How does a protein grip a surface where arginine, lysine and acidic side chains sit among stretches of exposed backbone? Such groups are comfortable in water, and a binder that covers them has to offer something in return. That is the problem posed by this site on a bacterial Na+-translocating membrane potential-generating system MpsC domain-containing protein. Our binder is a 113-residue nanobody. All structures and outcomes here are computed predictions, untested by experiment.

The target sequence: MKHRQHKQENVPASPTKGELEARISDLVVRFEREYMGRGPEEIRTYLIDDMVFIRLKKVLTPAEHHLSKIKEGSRLVKQTRLHLLESGKTFLEKIVRETLGRKVISMHTDISTKTGDRVIILTTDSPVVGVQFDSRV

The starting nanobody: QVQLVESGGGLVQPGRSLRLSCAASGYDISSDALAWYRQAPGKQRELVASINTEGWAQYADSVKGRFTISRDNGKNTVYLQMNSLKPEDTAVYYCNVMTPDYWGQGTQVTVSS

Folding the sequences together gives this model.
Amino acid sequence: MKHRQHKQENVPASPTKGELEARISDLVVRFEREYMGRGPEEIRTYLIDDMVFIRLKKVLTPAEHHLSKIKEGSRLVKQTRLHLLESGKTFLEKIVRETLGRKVISMHTDISTKTGDRVIILTTDSPVVGVQFDSRV
Amino acid sequence: QVQLVESGGGLVQPGRSLRLSCAASGYDISSDALAWYRQAPGKQRELVASINTEGWAQYADSVKGRFTISRDNGKNTVYLQMNSLKPEDTAVYYCNVMTPDYWGQGTQVTVSS
Repeated sequence: MKHRQHKQENVPASPTKGELEARISDLVVRFEREYMGRGPEEIRTYLIDDMVFIRLKKVLTPAEHHLSKIKEGSRLVKQTRLHLLESGKTFLEKIVRETLGRKVISMHTDISTKTGDRVIILTTDSPVVGVQFDSRV
Repeated sequence: QVQLVESGGGLVQPGRSLRLSCAASGYDISSDALAWYRQAPGKQRELVASINTEGWAQYADSVKGRFTISRDNGKNTVYLQMNSLKPEDTAVYYCNVMTPDYWGQGTQVTVSS
């Protein structure tokens, strides 16, 4: 373990890019578990220029897969996904705001029915590369 | 109604310091991320510094090491301490509550020899 969470004990330390990416991934997995009953098999977050790029593997629940195969089940899955999209957008914007100090200006997302993978790209009002949490002066 | 009022701007020589304040009224800032933006003539508004609810501050590369953002939730106020000012820092400075997206009217900072 590198150090304690008390960054201001002596000299404030800036989180690394990897620490920021990991924190975003953890928060997104928590959201997925809360609203879908399970997290993805794997998640990766990348900070690239003015983008937050999130890849989630195998996000469809067994229940969603089963329901989509029956007559009225497709409508229920669509309603659930609509609520997820609404909640996920606001939640993802908050994660970026609180983790990176950036406003989200657009969100782009798609899911592959062949792989079950989802991609989420959030663009920001300022570059996310080079984010520093150093308040020492 | 919500108001954000910046103060502390002015004309200063290079290498000097200024402290900007932004007092909010009609809104409690304690649960929101806060920021300072600036806009020079003919340029787009740019993020200068932000601070989240946990007190994590972030800075544009052009100001890191020189500027410090802070918040005093008890006074409903956000600050920007600007040290070692350069002519490039000349701009109108705006405070911002990120959610909801409220803006002040701005305060002019001019750094000129």

Numbering is sequential along each chain, with no antibody scheme. The site centres on target residues Arg97 to Lys103, where a helix runs into a loop, and takes in Arg23 and a stretch near the C-terminus. The nanobody meets it mainly with its CDR2 and CDR3 loops and nearby framework. Each round mutates the current lead, the best design so far.

In round 1, predicted binding improves after Ala33→Val. This CDR1 alanine only grazes the target's Arg97 and Glu98, whereas valine rests against both, and the binder's Met98 picks up a contact with target Arg102. The slightly larger side chain probably fills spare room beside the helix. The Val33 design becomes the current lead.

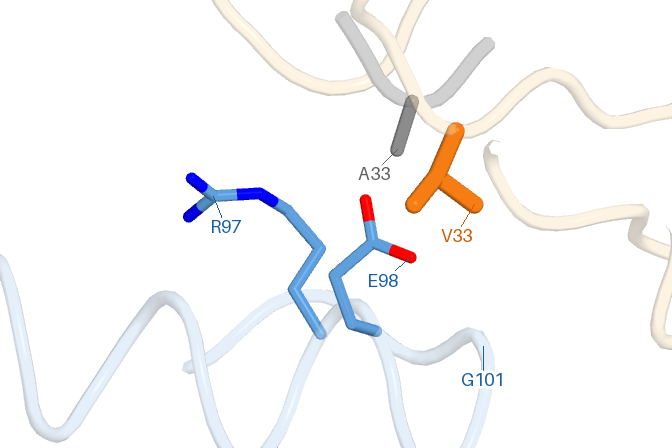
Ala33→Val beside target Arg97, Glu98 and Gly101, with the old side chain in gray, the new one in orange and target residues in blue. Dashes in these pictures mark polar contacts in a single prediction; the text counts only contacts that most of the models share.

Following Asn96→Asp in round 2, modelled binding is reduced. In CDR3, asparagine hydrogen bonds to target Lys103, and aspartate turns that link into a salt bridge. On paper that looks attractive, so the contacts do not explain the result. One possibility is that stripping water from the carboxylate costs more than the pairing repays. Asn96 stays.

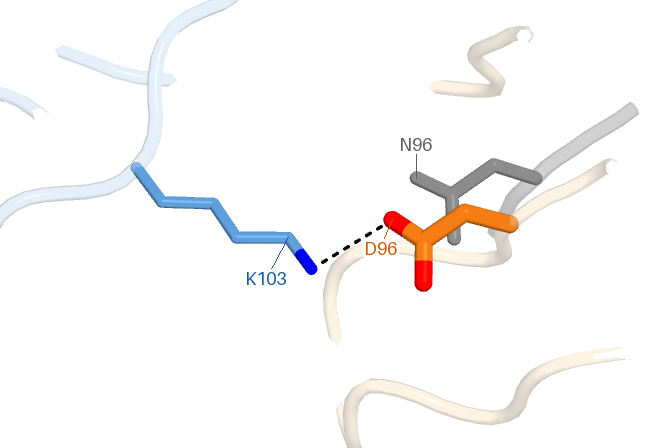
Asn96→Asp next to target Lys103.

Round 3 brings Met98→Glu, and the predicted complex weakens sharply. This CDR3 methionine lies across target Arg97, Gly101, Arg102 and Lys103, while the glutamate variant has no reliable docking position. Arginine and lysine carry their charges on long hydrocarbon stems, which may be why a flexible, nonpolar side chain suits this basic patch. The mutation is dropped.

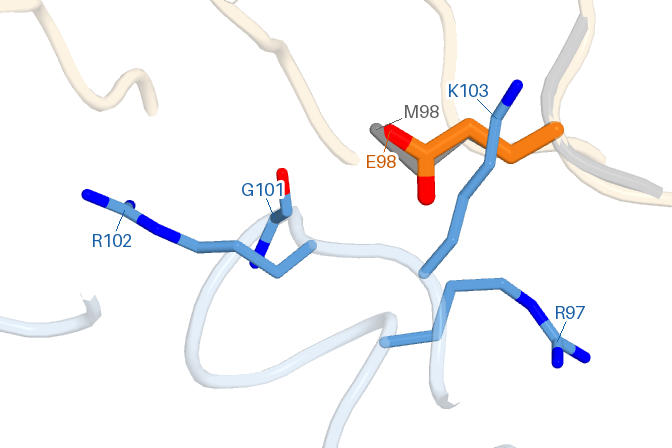
Met98→Glu laid onto the earlier design's pose, with target Arg97, Gly101, Arg102 and Lys103.

For the Val33→Tyr variant of round 4, computed affinity declines steeply. Valine sits against target Arg97 and Glu98, but with tyrosine the nanobody cannot be placed with confidence. The space beside the helix is probably too small for an aromatic ring, and the current lead keeps its valine.

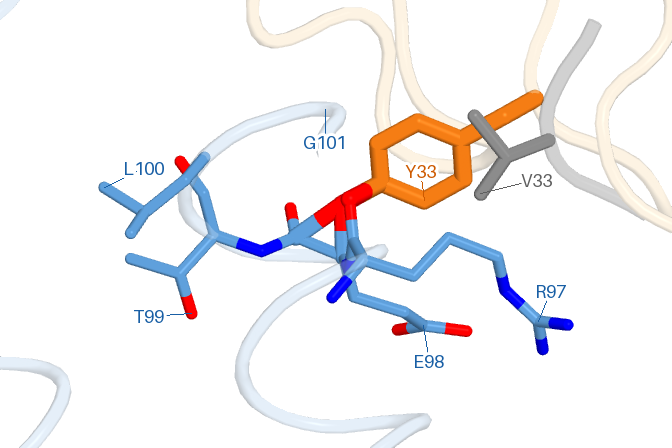
Val33→Tyr alongside the target stretch from Arg97 to Gly101.

What Thr99→Val does in round 5 is weaken predicted binding severely. The binder's Thr99, in CDR3, both touches and hydrogen bonds to target Arg97, and no convincing complex emerges after the swap. Valine has nearly the same shape, with a methyl in place of the hydroxyl, so the hydroxyl seems to be what matters. Threonine remains.

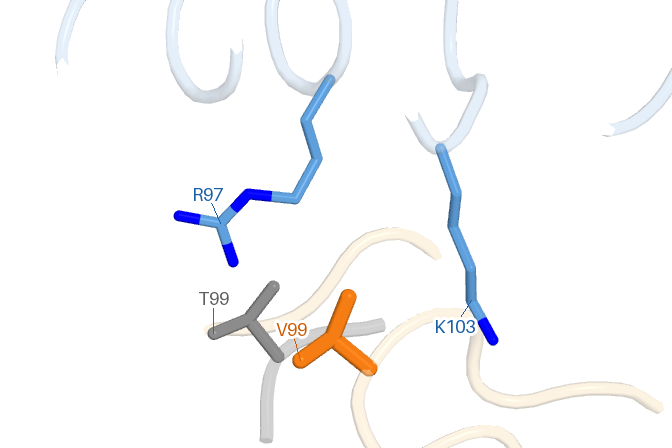
The binder's Thr99→Val near target Arg97 and Lys103.

Bearing Met98→Leu in round 6, the nanobody is predicted to bind much less strongly. Leucine touches the same target residues as methionine: Arg97, Gly101, Arg102 and Lys103. Elsewhere, however, the binder loses hydrogen bonds from Ser50 to the target's Gly101 backbone, from Gln58 to Arg102 and from Asn96 to Lys103. A branched side chain may fit awkwardly enough to disturb these polar contacts. Met98 is retained.

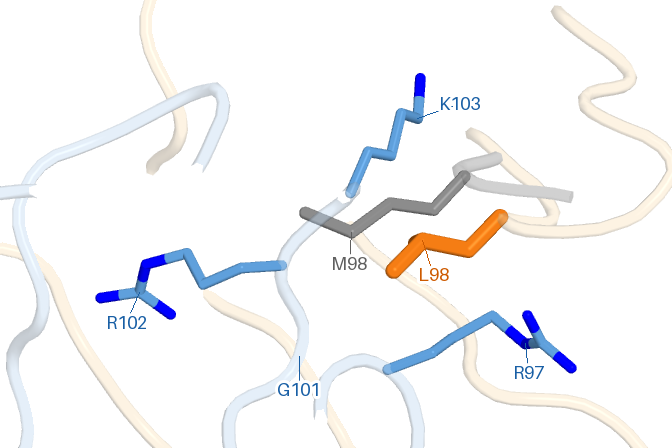
Met98→Leu among target Arg97, Gly101, Arg102 and Lys103.

In round 7, modelled binding deteriorates badly after Ser50→Arg. This CDR2 serine nestles against target Gly101 and hydrogen bonds to its backbone. Arginine does the same and reaches target Phe133, but puts a positive charge near target Arg102. The nanobody shifts, gaining contacts toward the target's C-terminus while its framework residues Tyr37 and Leu47 lose their links to Asp125 and Arg102, respectively. Bulk and repulsion probably both contribute, and serine stays.

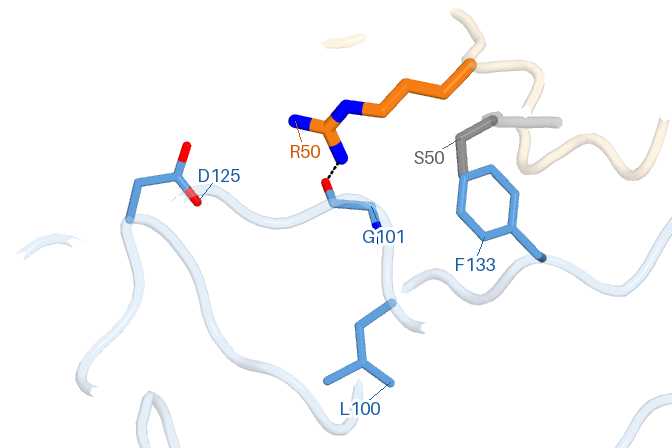
Ser50→Arg with target Leu100, Gly101, Asp125 and Phe133.

Following Glu54→Asp in round 8, predicted binding is reduced. The CDR2 glutamate forms a salt bridge with target Arg23, which aspartate, one methylene shorter, hardly reaches. The binder moves and its Asp61 meets target Gly130, apparently too little compensation. Charge seems to help here only with enough reach, so Glu54 is kept.

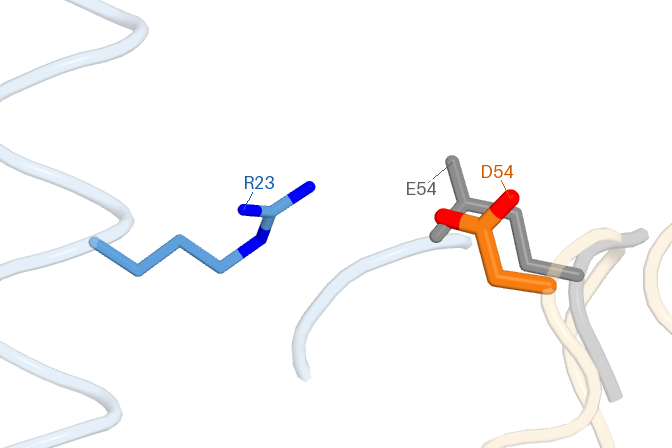
Glu54→Asp and target Arg23.

Owing to Asn96→Gln in round 9, the modelled complex weakens. Asparagine's hydrogen bond to target Lys103 gives way to a glancing contact, and the binder's Thr53 no longer rests on target Glu98. Glutamine offers the same amide on a longer arm. Together with the aspartate result, this suggests a preference for a short, neutral side chain, and the current lead is unchanged.

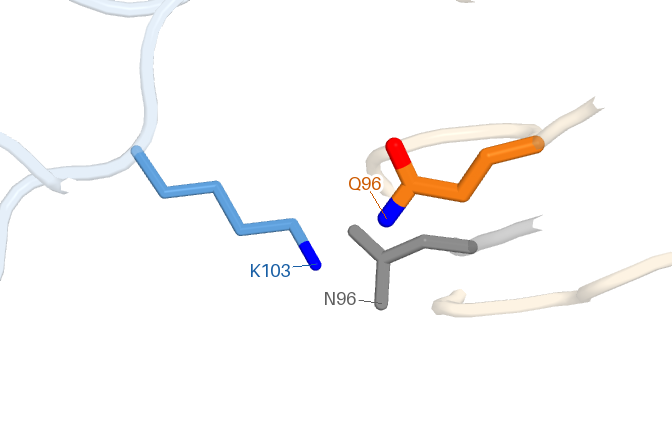
Asn96→Gln beside target Lys103.

For round 10's Ser50→His variant, predicted affinity falls a long way. Histidine still touches target Gly101, but its hydrogen bond moves to the backbone of Leu100. The binder repositions, bringing its Gln58 against target Pro15 and Leu20, while its Tyr37 and Leu47 let go of target Asp125, Arg102 and Ser126. As with arginine, a larger residue seems to lever the framework away. Histidine is discarded.

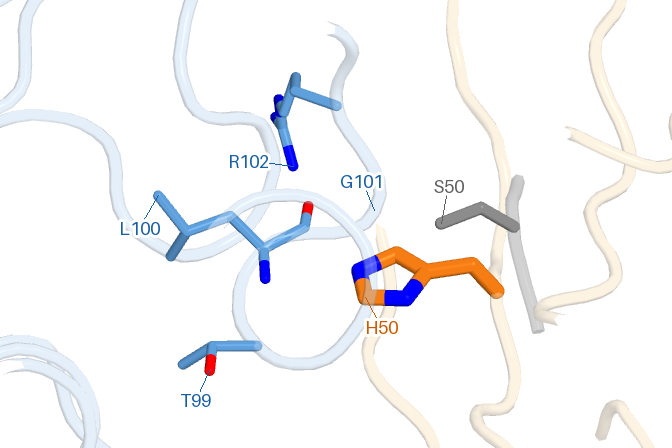
Ser50→His with target Thr99, Leu100, Gly101 and Arg102.

What Gln58→Phe does in round 11 is strengthen predicted binding. In the current lead, this CDR2 glutamine touches target Leu100 and hydrogen bonds to the target's Arg102 and Thr99 backbone. Phenylalanine gives up those bonds and spreads across target Thr99, Leu100, Gly101, Val131 and Phe133. The pose adjusts, with binder Lys64 meeting target Gln132 and binder Trp56 leaving target Pro15. Covering this largely nonpolar patch is probably worth more than the lost hydrogen bonds. The current lead now carries Val33 and Phe58.

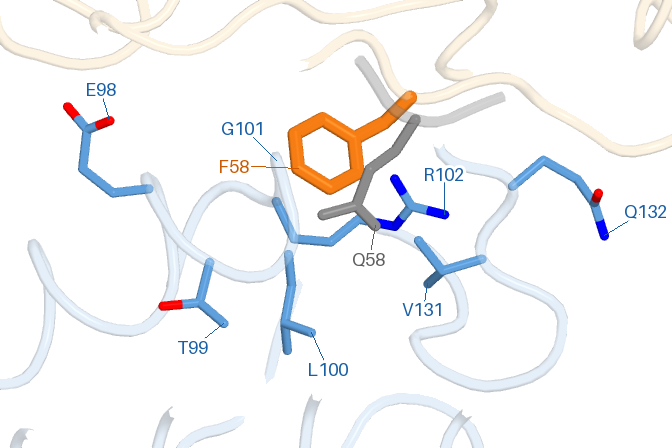
Gln58→Phe among target residues including Thr99, Leu100, Gly101, Arg102 and Val131.

Bearing Val33→Phe in round 12, the binder is expected to hold the target far less strongly. Valine's fit against target Arg97 and Glu98 is replaced by no trustworthy arrangement at all. Since phenylalanine fares like tyrosine, the likely trouble is the size of the ring they share. Val33 stays.

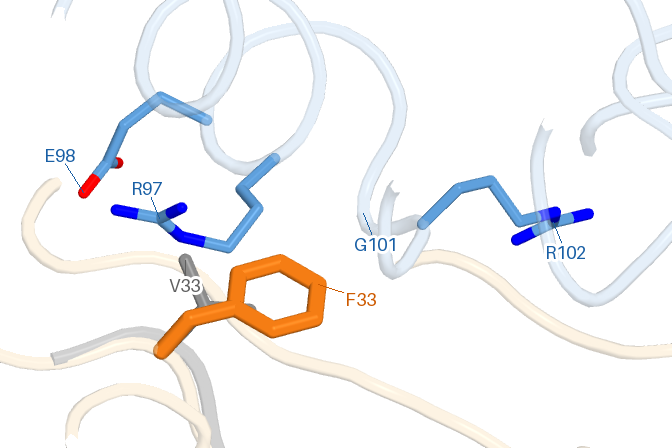
Val33→Phe superimposed on the earlier design's pose, with target Arg97, Glu98, Gly101 and Arg102.

Round 13 repeats Thr99→Val, now alongside Phe58, and computed binding again deteriorates drastically. Without the hydroxyl, the side chain cannot hydrogen bond to target Arg97, and the binder's placement is once more uncertain. The new packing in CDR2 apparently cannot make up for this change in CDR3, so threonine is kept.

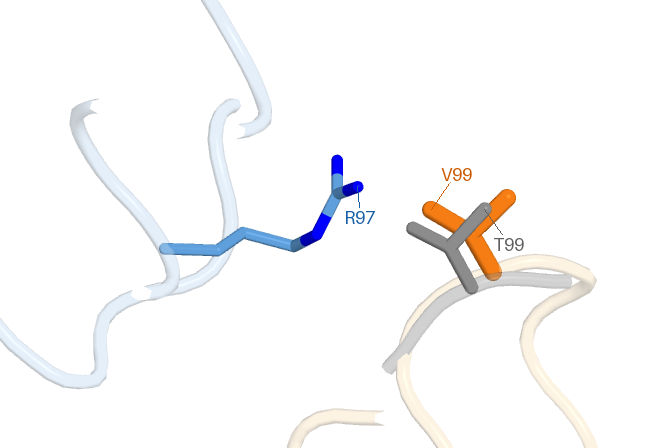
The binder's Thr99→Val laid onto the earlier design's pose, next to target Arg97.

Following Ser50→Phe in round 14, predicted binding is greatly reduced. Serine tucks against the target's Gly101 backbone and hydrogen bonds to it, while the phenylalanine variant yields no dependable complex. The ring has no equivalent hydrogen bond donor and is probably too bulky for so close an approach. It is not carried forward.

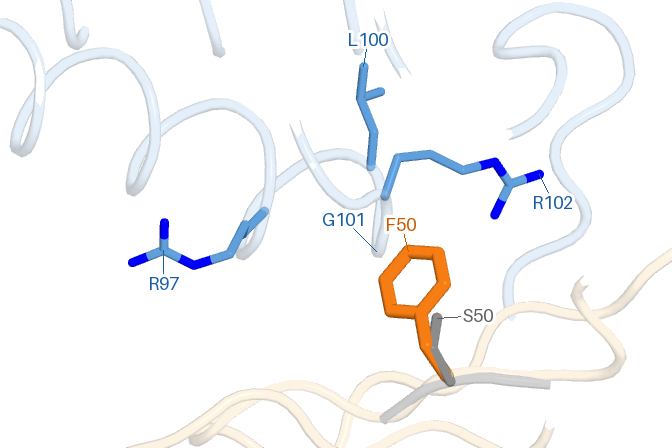
Ser50→Phe overlaid on the earlier design's pose, with target Arg97, Leu100, Gly101 and Arg102.

With Asp101→Pro in round 15, the modelled complex weakens dramatically. The binder's Asp101, in CDR3, forms a salt bridge with target Lys103, which proline merely brushes. As the pose changes, binder Trp56 trades target Phe133 for Pro15, binder Leu47 leaves target Arg102, and a backbone hydrogen bond between binder Ala57 and target Asp134 breaks. Both the missing charge and proline's rigidity could be responsible. Aspartate remains.

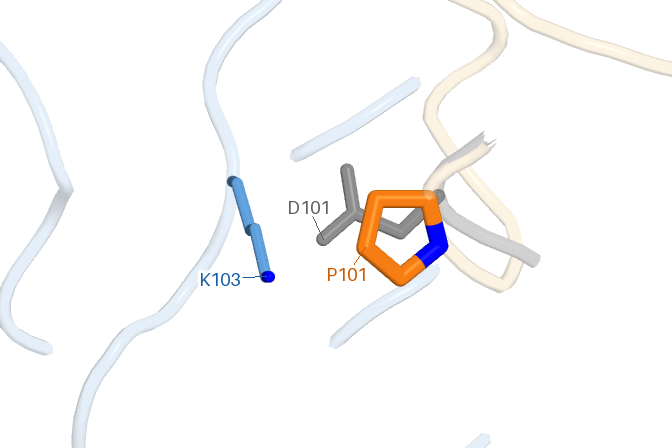
Asp101→Pro near target Lys103, with the old binder laid onto the new pose.

For the Ser50→Pro variant of round 16, computed affinity drops heavily. Proline still touches target Gly101 but cannot donate serine's hydrogen bond. The binder also loses Asn52's packing and Thr53's backbone hydrogen bond with target Glu98, along with Ala57's bond to target Asp134. Being compact is apparently not enough, and proline may distort CDR2 as well. The current lead keeps Ser50.

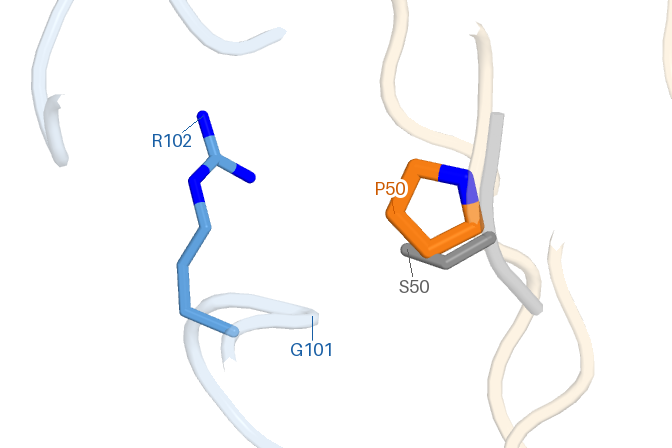
Ser50→Pro beside target Gly101 and Arg102.

In round 17, the effect of Asp101→Phe is to weaken predicted binding greatly. An uncharged ring replaces the salt bridge partner of target Lys103, and no well-defined binding mode is found. With two very different replacements faring poorly, the lost charge pair is the simplest shared explanation. Asp101 stays.

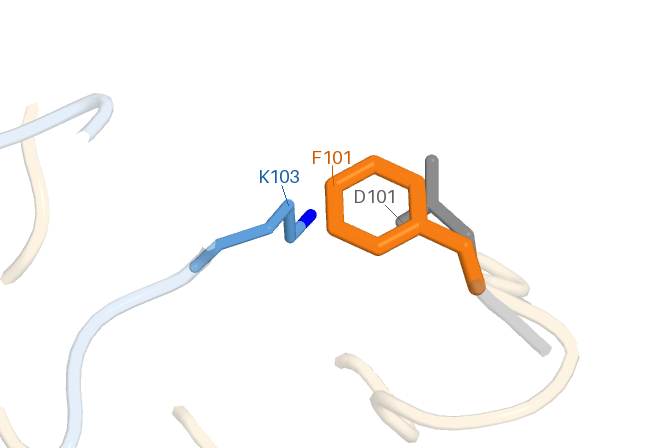
Asp101→Phe placed on the earlier design's pose, with target Lys103.

The best design overall is the one from round 11, carrying Ala33→Val and Gln58→Phe. Its predicted binding is far better than the starting nanobody's, though confidence in the modelled interface is only moderate.

Its sequence: QVQLVESGGGLVQPGRSLRLSCAASGYDISSDVLAWYRQAPGKQRELVASINTEGWAFYADSVKGRFTISRDNGKNTVYLQMNSLKPEDTAVYYCNVMTPDYWGQGTQVTVSS

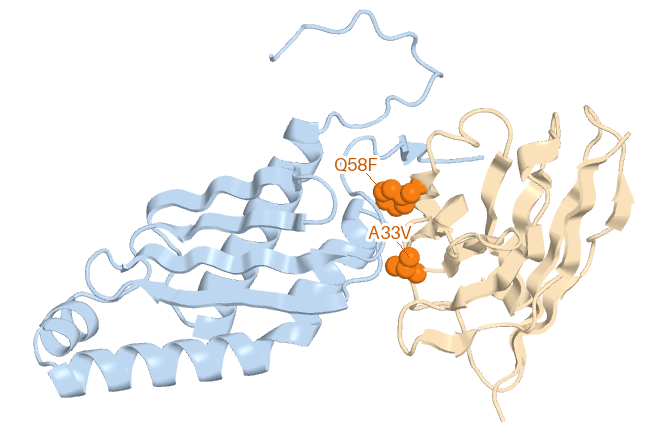
The whole final complex, with the target in pale blue, the binder in pale orange and the side chains from Ala33→Val and Gln58→Phe as orange spheres.

So what does this target want from a binder? The predictions favor nonpolar packing sized to the available space. That means a small branched residue at binder position 33 against the target helix, an aromatic ring at 58 over target Leu100, Val131 and Phe133, and a flexible methionine at 98 across the basic patch.

Around these, they favor precisely placed polar groups on the binder: a small hydroxyl at 50 for the target's Gly101 backbone, threonine at 99 for target Arg97, and asparagine at 96 with aspartate at 101 for target Lys103. Glutamate is preferred to aspartate at 54, although its salt bridge is not among the final design's contacts. Binder Asn52 and Thr53 hold target Glu98, and the backbones of binder Ala57 and Tyr59 pair with the target strand at Asp134 and Gln132, though none of these positions was varied.

The predictions argue against aromatic rings at 33, bulky residues or proline at 50, leucine or glutamate at 98, a longer or acidic residue at 96, and losing the hydroxyl at 99 or the charge at 101. Above all, they suggest that a nearby positive charge is not reason enough to add an acid, since length, shape and hydrogen bonding also have to fit.